Biochemist: The target is a cupin domain-containing protein from Bacteroidota: MDIELKDVPTKELIPGFHGKMIHTPKSTIAYWEVEAGSEIPEHSHYHEQIMQVTEGEFELTVDGVSRVYGPGTVVYLEPHIKHGGKALTPCKITDIFCPPREEYQ

The starting binder is a nanobody: QVQLQESGGGLVQAGSSLRLACAATGSISSLDSMGWYRQAPGKQRGMVAIIFRRGNTIYADSVKGRFTISRDNAKNTVYLQMNSLKPEDTATYYCHAAREILIAGIPDEEEYWGQGTQVTVSS

Backbone model:
Amino acid sequence: MDIELKDVPTKELIPGFHGKMIHTPKSTIAYWEVEAGSEIPEHSHYHEQIMQVTEGEFELTVDGVSRVYGPGTVVYLEPHIKHGGKALTPCKITDIFCPPREEYQ
Amino acid sequence: QVQLQESGGGLVQAGSSLRLACAATGSISSLDSMGWYRQAPGKQRGMVAIIFRRGNTIYADSVKGRFTISRDNAKNTVYLQMNSLKPEDTATYYCHAAREILIAGIPDEEEYWGQGTQVTVSS
Repeated sequence: MDIELKDVPTKELIPGFHGKMIHTPKSTIAYWEVEAGSEIPEHSHYHEQIMQVTEGEFELTVDGVSRVYGPGTVVYLEPHIKHGGKALTPCKITDIFCPPREEYQ
Repeated sequence: QVQLQESGGGLVQAGSSLRLACAATGSISSLDSMGWYRQAPGKQRGMVAIIFRRGNTIYADSVKGRFTISRDNAKNTVYLQMNSLKPEDTATYYCHAAREILIAGIPDEEEYWGQGTQVTVSS
């Protein structure tokens, strides 16, 4: 089975974050297109998260420590870790969550 | 409002086993995860094992293959079976639970902690 991303509906689940969601029995993959200047406030969730910025520059704050990420780095966020961020440019970001994020469905 | 009560800690020799239990009471039907964290003196609190509502589990690398988390839904109790204990497993073990909430439309969570139970592993 394969999925054409062009056929996946786009949802604006967080202001300025336009996401396409793919759910498996064990995971959720989110493909974000993020407007420059968009922010997600500090929060946490029980899902572990793998984040990659595939285009642009995104400032991520994890446990109070901020770093700017661009293509080429994989970020692991353990369950319940406090994190938030801001797109410094327009960004494309891929997230993988385990277990699935049902609130994105 | 969720209350967590740990039990099962103690002093054991290296190579021994212990089983920790965490009983949850209160508004427990909405919990999305339960698990165990530990903190040794002078260290930061770290994740040990988590079990999610759907039954998926994750473990810290240092305990994989030795520790097993499980859940008894009828008793609302989560267990940590700790086998092949090592002195470096010495810590206060805290039960943790969380549920997802929305704060200003952003997914976030409420977290609950137990009081902790001491596990000491002697050489």

How does it sit on the target?

Structural biologist: The model cannot place it with confidence. All the structures and outcomes we discuss are computed, so they are plausible but unchecked by experiment. Numbering is sequential along each chain and follows no antibody scheme.

Biochemist: What happens with His96 to Leu and Pro107 to Gln, both in the binder's CDR3?

Structural biologist: That variant scores below the starting design, which remains the baseline. It trades a polar ring for a hydrophobic chain and frees the backbone at the proline, but neither design has a reliable placement to explain the loss.

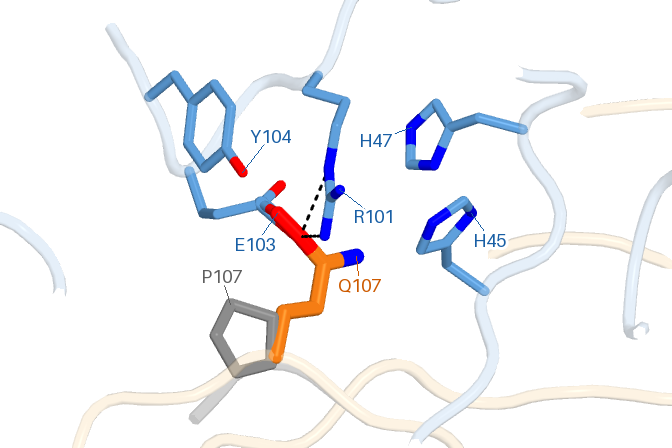
Pro107 to Gln near target His45, His47, Arg101, Glu103 and Tyr104, with the old side chain gray, the new one orange and the target's residues blue. The close-ups each come from a single predicted structure, whose polar contacts are dashed; the description keeps to bonds found in a majority of the models.

Biochemist: And Asp32 to Leu in CDR1, with Arg54 to Asn in CDR2?

Structural biologist: A predicted loss. Each substitution removes a charge, but the binder's position stays uncertain, so I cannot point to a broken contact.

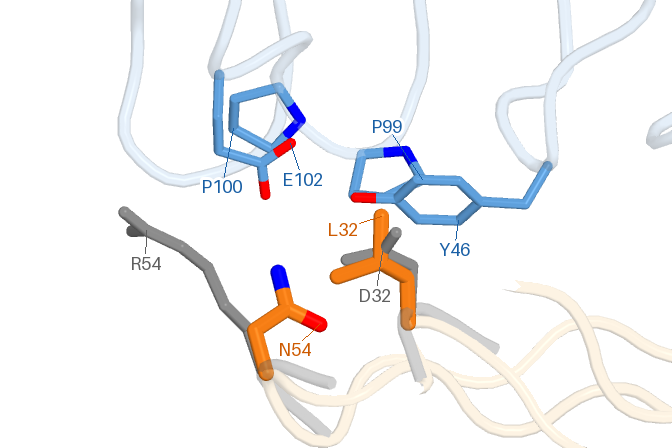
Asp32 to Leu and Arg54 to Asn near target Tyr46, Pro99, Pro100 and Glu102.

Biochemist: What about Ile106 to Leu and Asp108 to Leu in CDR3?

Structural biologist: The pair is inferior by the score. The loop becomes more hydrophobic and still finds no convincing fit, which leaves the cause open.

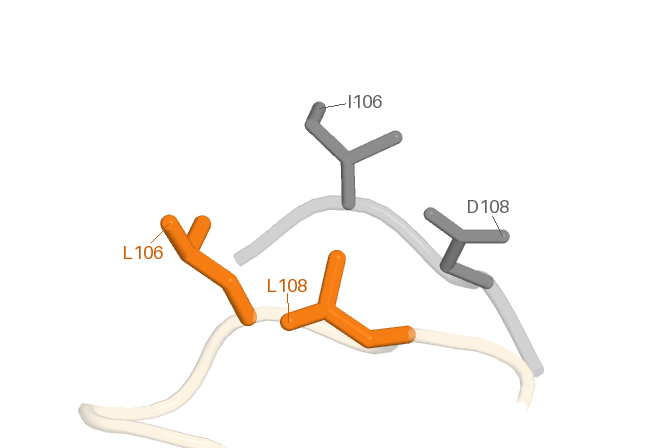
Ile106 to Leu and Asp108 to Leu, with the old binder laid onto the new pose and no target residue near enough to draw.

Biochemist: How does Ile50 to Leu in CDR2 fare?

Structural biologist: It is predicted to be advantageous and becomes the baseline. The nanobody now settles into a credible position, with Leu50 against target Pro79. Leucine is the same size as isoleucine but branches farther from the backbone, which may fit the proline ring better.

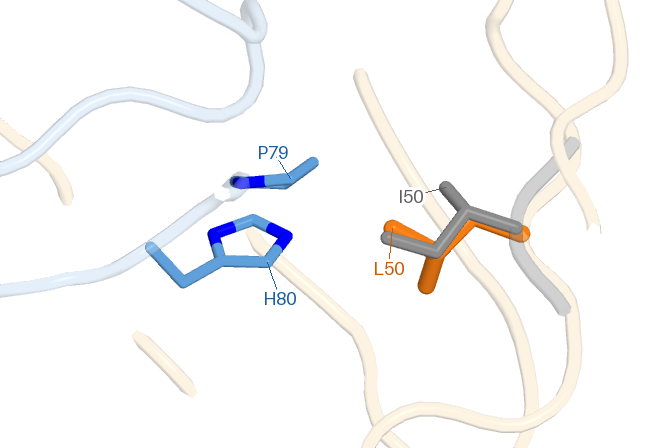
Ile50 to Leu beside target Pro79 and His80.

Biochemist: What about Phe52 to Tyr in CDR2, with Ala98 to Glu in CDR3?

Structural biologist: A large predicted loss. In the baseline, Phe52 lies against target Tyr46 and Pro99, and Ala98 grazes target His80. The variant has no dependable placement. Either the added hydroxyl or the longer, charged glutamate could crowd the interface.

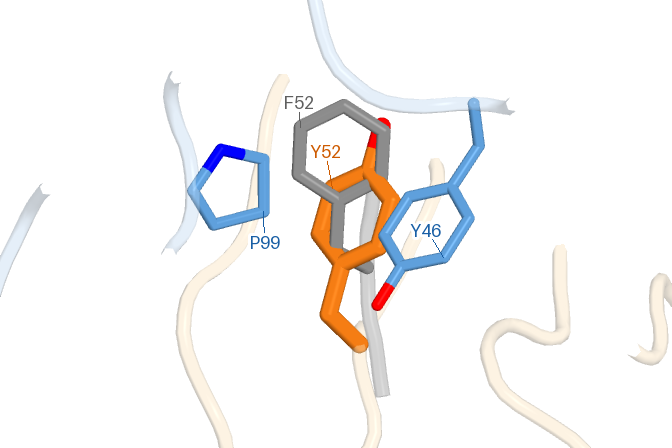
Phe52 to Tyr beside target Tyr46 and Pro99.

Biochemist: And Phe52 to His with Ile58 to Leu, both in CDR2?

Structural biologist: This scores far above the baseline and replaces it. His52 keeps the contact with target Tyr46 but gives up Pro99. Ile58 only brushed target Glu48 and Tyr76, whereas Leu58 rests on Glu48 and Pro79.

The surroundings shift too. Binder Leu50 reaches target His80, binder Arg54 meets target Glu102, and the backbone of binder Asn56 hydrogen-bonds to target Tyr46, which loses its contacts with binder Asp32 and Glu109. The smaller ring may let CDR2 seat more closely, but neither substitution can take the credit alone.

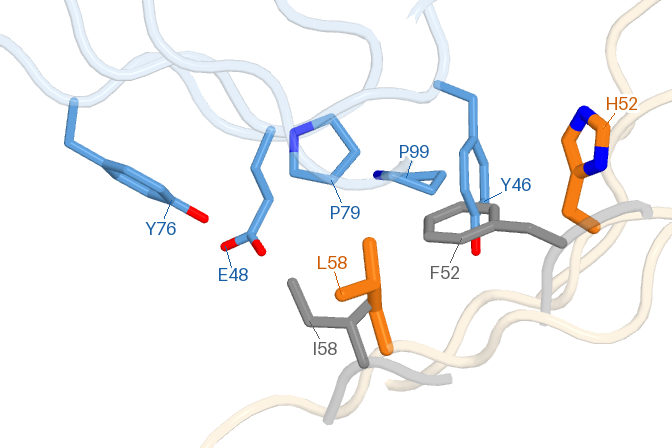
Ile58 to Leu and Phe52 to His among target Tyr46, Glu48, Tyr76, Pro79 and Pro99.

Biochemist: What do Gly105 to Ser and Glu111 to Asp do in CDR3?

Structural biologist: They are predicted to diminish binding sharply. Serine skims target Leu13 just as glycine did. Glu111 formed a salt bridge with target Lys82, but aspartate, a carbon shorter, holds no steady contact. Binder Asp108 takes up that lysine and Pro107 meets target Arg101, while Asn56 stops packing against target Tyr46. Lost reach is a plausible cause, though serine may also constrain the loop.

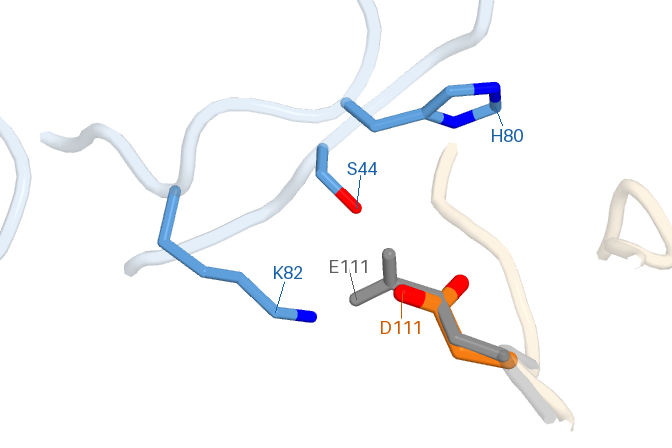
Glu111 to Asp near target Ser44, His80 and Lys82.

Biochemist: And Asp108 to Leu by itself?

Structural biologist: It scores far below the baseline. Asp108 lay against target His43 and hydrogen-bonded to the backbone of target Ser44. Leucine is similar in shape but cannot make that side-chain bond, and the binder's placement becomes uncertain. I infer that this polar contact helps anchor CDR3.

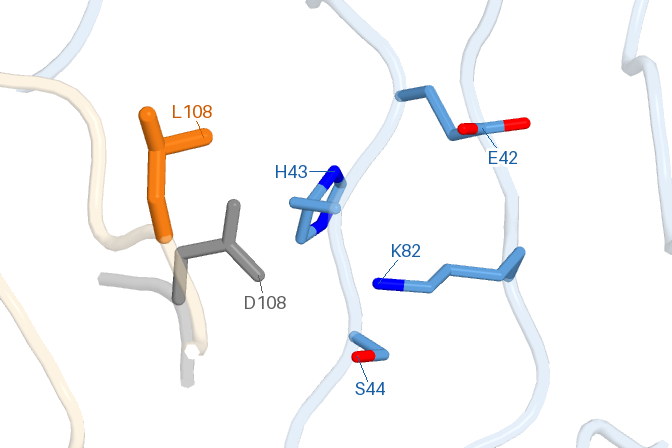
Asp108 to Leu near target Glu42, His43, Ser44 and Lys82.

Biochemist: What about Gly105 to Leu?

Structural biologist: That is predicted to be damaging. The larger side chain still only grazes target Leu13, and binder Pro107 gains a contact with target Arg101. The contacts don't explain the loss, although the loop may rely on glycine's flexibility.

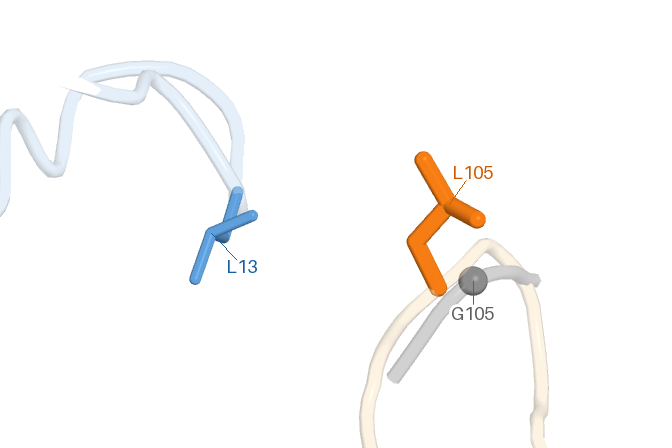
Gly105 to Leu near target Leu13.

Biochemist: How about Glu109 to Asp with Glu111 to Asn, in the same loop?

Structural biologist: The predicted loss is large. Glu109 hydrogen-bonded to target Ser44 and His80 and nestled against both and His45, while Glu111 paired with target Lys82. Both replacements are shorter, asparagine is also uncharged, and the model can no longer place the binder reliably. Reach probably matters, but I cannot divide the blame.

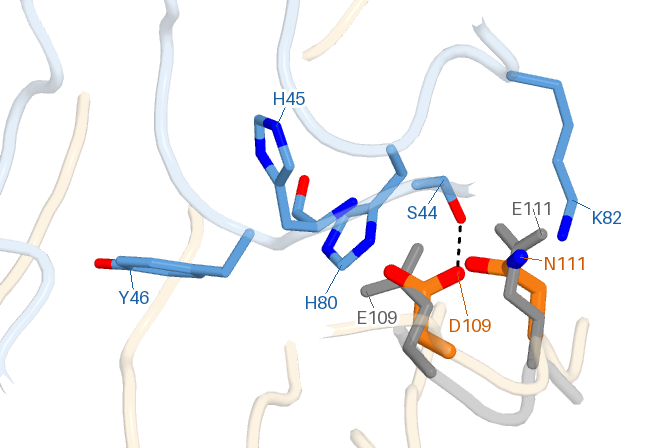
Glu109 to Asp and Glu111 to Asn near target Ser44, His45, Tyr46, His80 and Lys82.

Biochemist: And Ile106 to Thr with Glu111 to Ile?

Structural biologist: By the score, that variant is inferior. Ile106 covered target Ile14 and Pro41, whereas the smaller, polar threonine sits against His43. Ile111 cannot form a salt bridge and only brushes target Ser44 and His80, with binder Asp108 pairing with Lys82 instead. Target Glu103 loses its contact with binder Pro107, though also an unfavorable neighbor in binder Glu100. Lost hydrophobic packing and lost charge could both contribute.

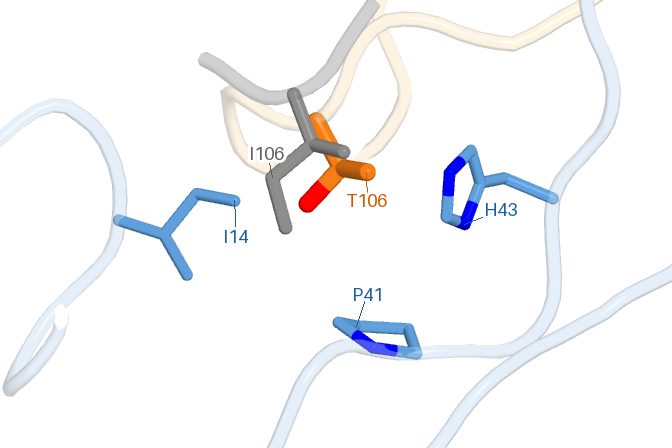
Ile106 to Thr beside target Ile14, Pro41 and His43.

Biochemist: What does Ile106 to Val do?

Structural biologist: It is predicted to be tolerated, with no clear change, so the baseline stays. Valine keeps target Pro41 and exchanges Ile14 for His43, while binder Leu58 slips off target Pro79. A slightly smaller hydrophobic side chain seems to serve about as well.

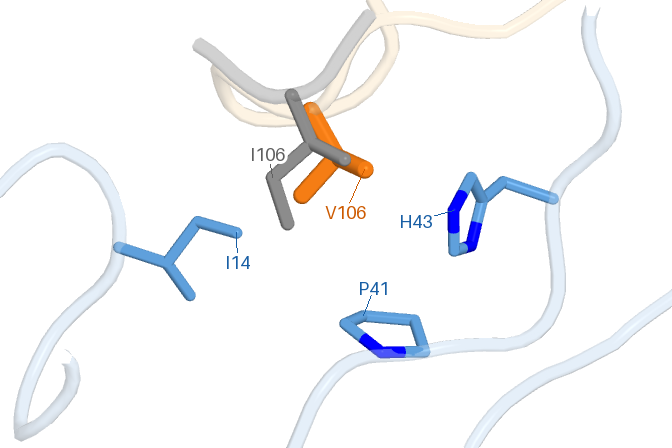
Ile106 to Val beside target Ile14, Pro41 and His43.

Biochemist: And Pro107 to Tyr?

Structural biologist: It scores about level with the baseline and is not kept. Tyrosine lies against target Glu103, in a short helix, just as proline did. The larger ring apparently fits but finds no new partner.

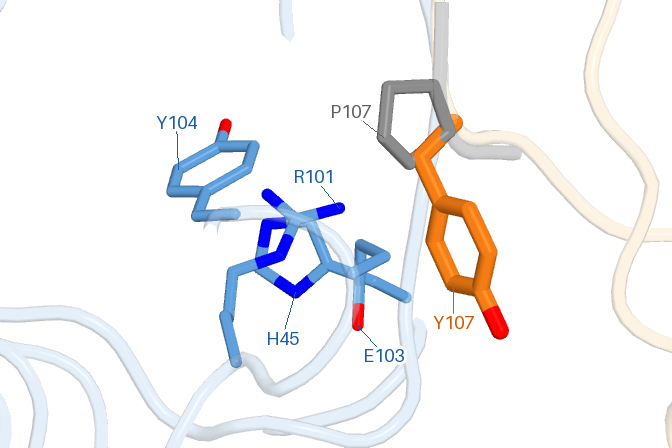
Pro107 to Tyr near target His45, Arg101, Glu103 and Tyr104.

Biochemist: What about Pro107 to Tyr with Glu111 to Arg?

Structural biologist: That combination gives a predicted loss. Tyr107 touches target Tyr104 as well as Glu103. Arg111 gives up the salt bridge to target Lys82, instead lying against target His80 and hydrogen-bonding to its backbone. Binder Asp108 picks up the lysine, and Asn56 loses its packing on target Tyr46. Since the tyrosine alone was neutral, the charge reversal near Lys82 is the likely cause.

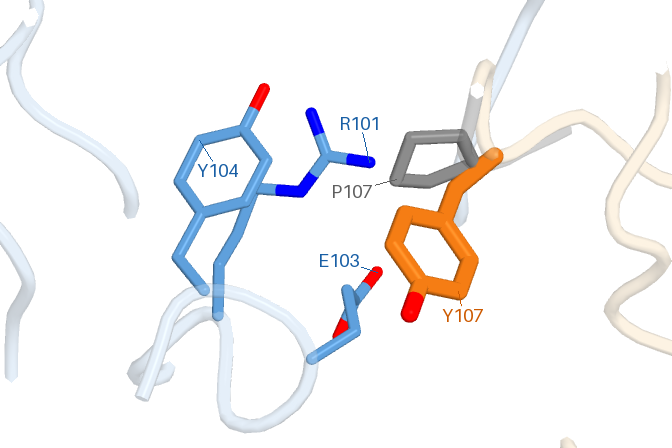
Pro107 to Tyr near target Arg101, Glu103 and Tyr104.

Biochemist: How does Leu50 to Arg fare in CDR2?

Structural biologist: It is predicted to be very damaging. Leu50 fitted against the rings of target Tyr46, Pro79 and His80, and with arginine no trustworthy placement remains. A long, charged side chain is probably hard to bury there.

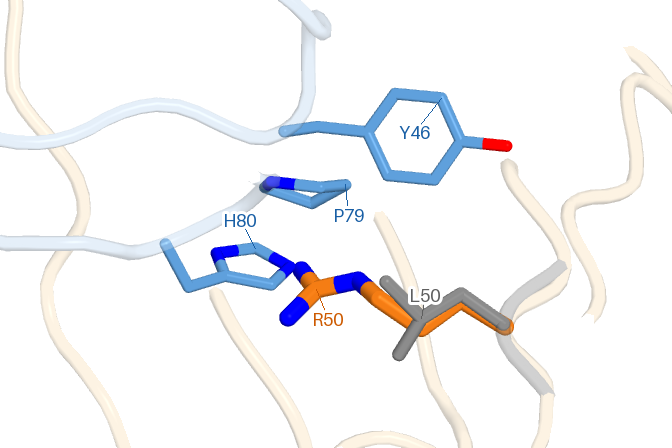
Leu50 to Arg near target Tyr46, Pro79 and His80, with the variant laid onto the earlier design's pose.

Biochemist: And Leu58 to Ile with Pro107 to Tyr?

Structural biologist: Together they are predicted to boost binding, and both are kept. Ile58, the original residue, retains leucine's contacts with target Glu48 and Pro79 and adds Tyr46. Tyr107 goes beyond proline's contact with target Glu103, hydrogen-bonding to its backbone and resting on Tyr104. Binder Asn56 also gains a hydrogen bond to target Tyr46. Tyrosine alone made no difference, so the gain may come from isoleucine or from the combination.

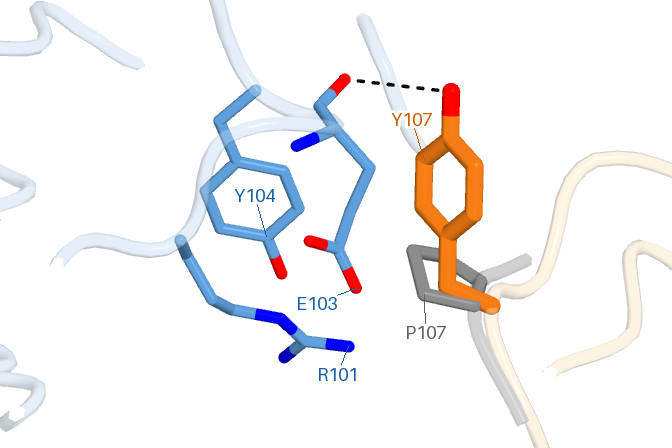
Pro107 to Tyr beside target Arg101, Glu103 and Tyr104.

Biochemist: Which design is best overall?

Structural biologist: That one, which scores far above the start and has a confidently modelled interface. It carries Ile50 to Leu, Phe52 to His and Pro107 to Tyr: QVQLQESGGGLVQAGSSLRLACAATGSISSLDSMGWYRQAPGKQRGMVALIHRRGNTIYADSVKGRFTISRDNAKNTVYLQMNSLKPEDTATYYCHAAREILIAGIYDEEEYWGQGTQVTVSS

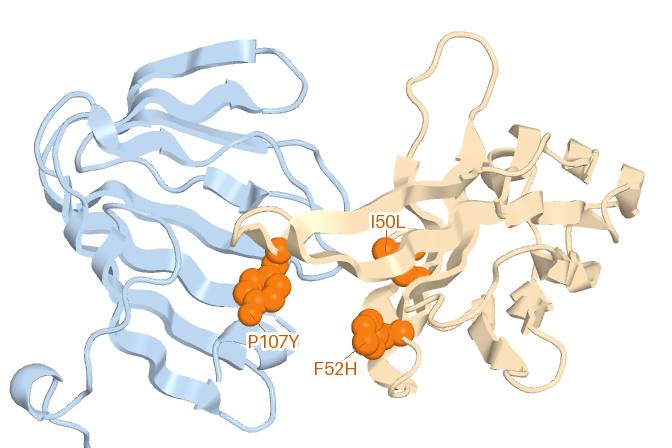
The final complex, with the target pale blue, the binder pale orange and the side chains that differ from the start as orange spheres.

Biochemist: So what does this target want from a binder?

Structural biologist: The predictions favor close packing by CDR2 around target Tyr46, Pro79 and His80. Binder position 50 suits leucine over isoleucine or arginine. His52, Asn56 and an aliphatic residue at 58 gather around target Tyr46, though their individual worth is unresolved. At the edges, binder Arg54 forms a salt bridge with target Glu102, and binder Ser33 and His96 contact target His80.

In CDR3, they favor acidic side chains that reach their partners: Asp108 for the backbone of target Ser44, Glu109 for target Ser44 and His80, and Glu111 for target Lys82, which Asp108 shares in the final design. They also favor glycine at binder position 105, isoleucine or valine at 106 against target Pro41, and tyrosine at 107 against the target's helix when paired with Ile58.

They argue against arginine at binder position 50, bulk at 105 and leucine at 108. Shortening Glu109 or Glu111, or removing the latter's negative charge, also looks unfavorable, although those substitutions always came with another.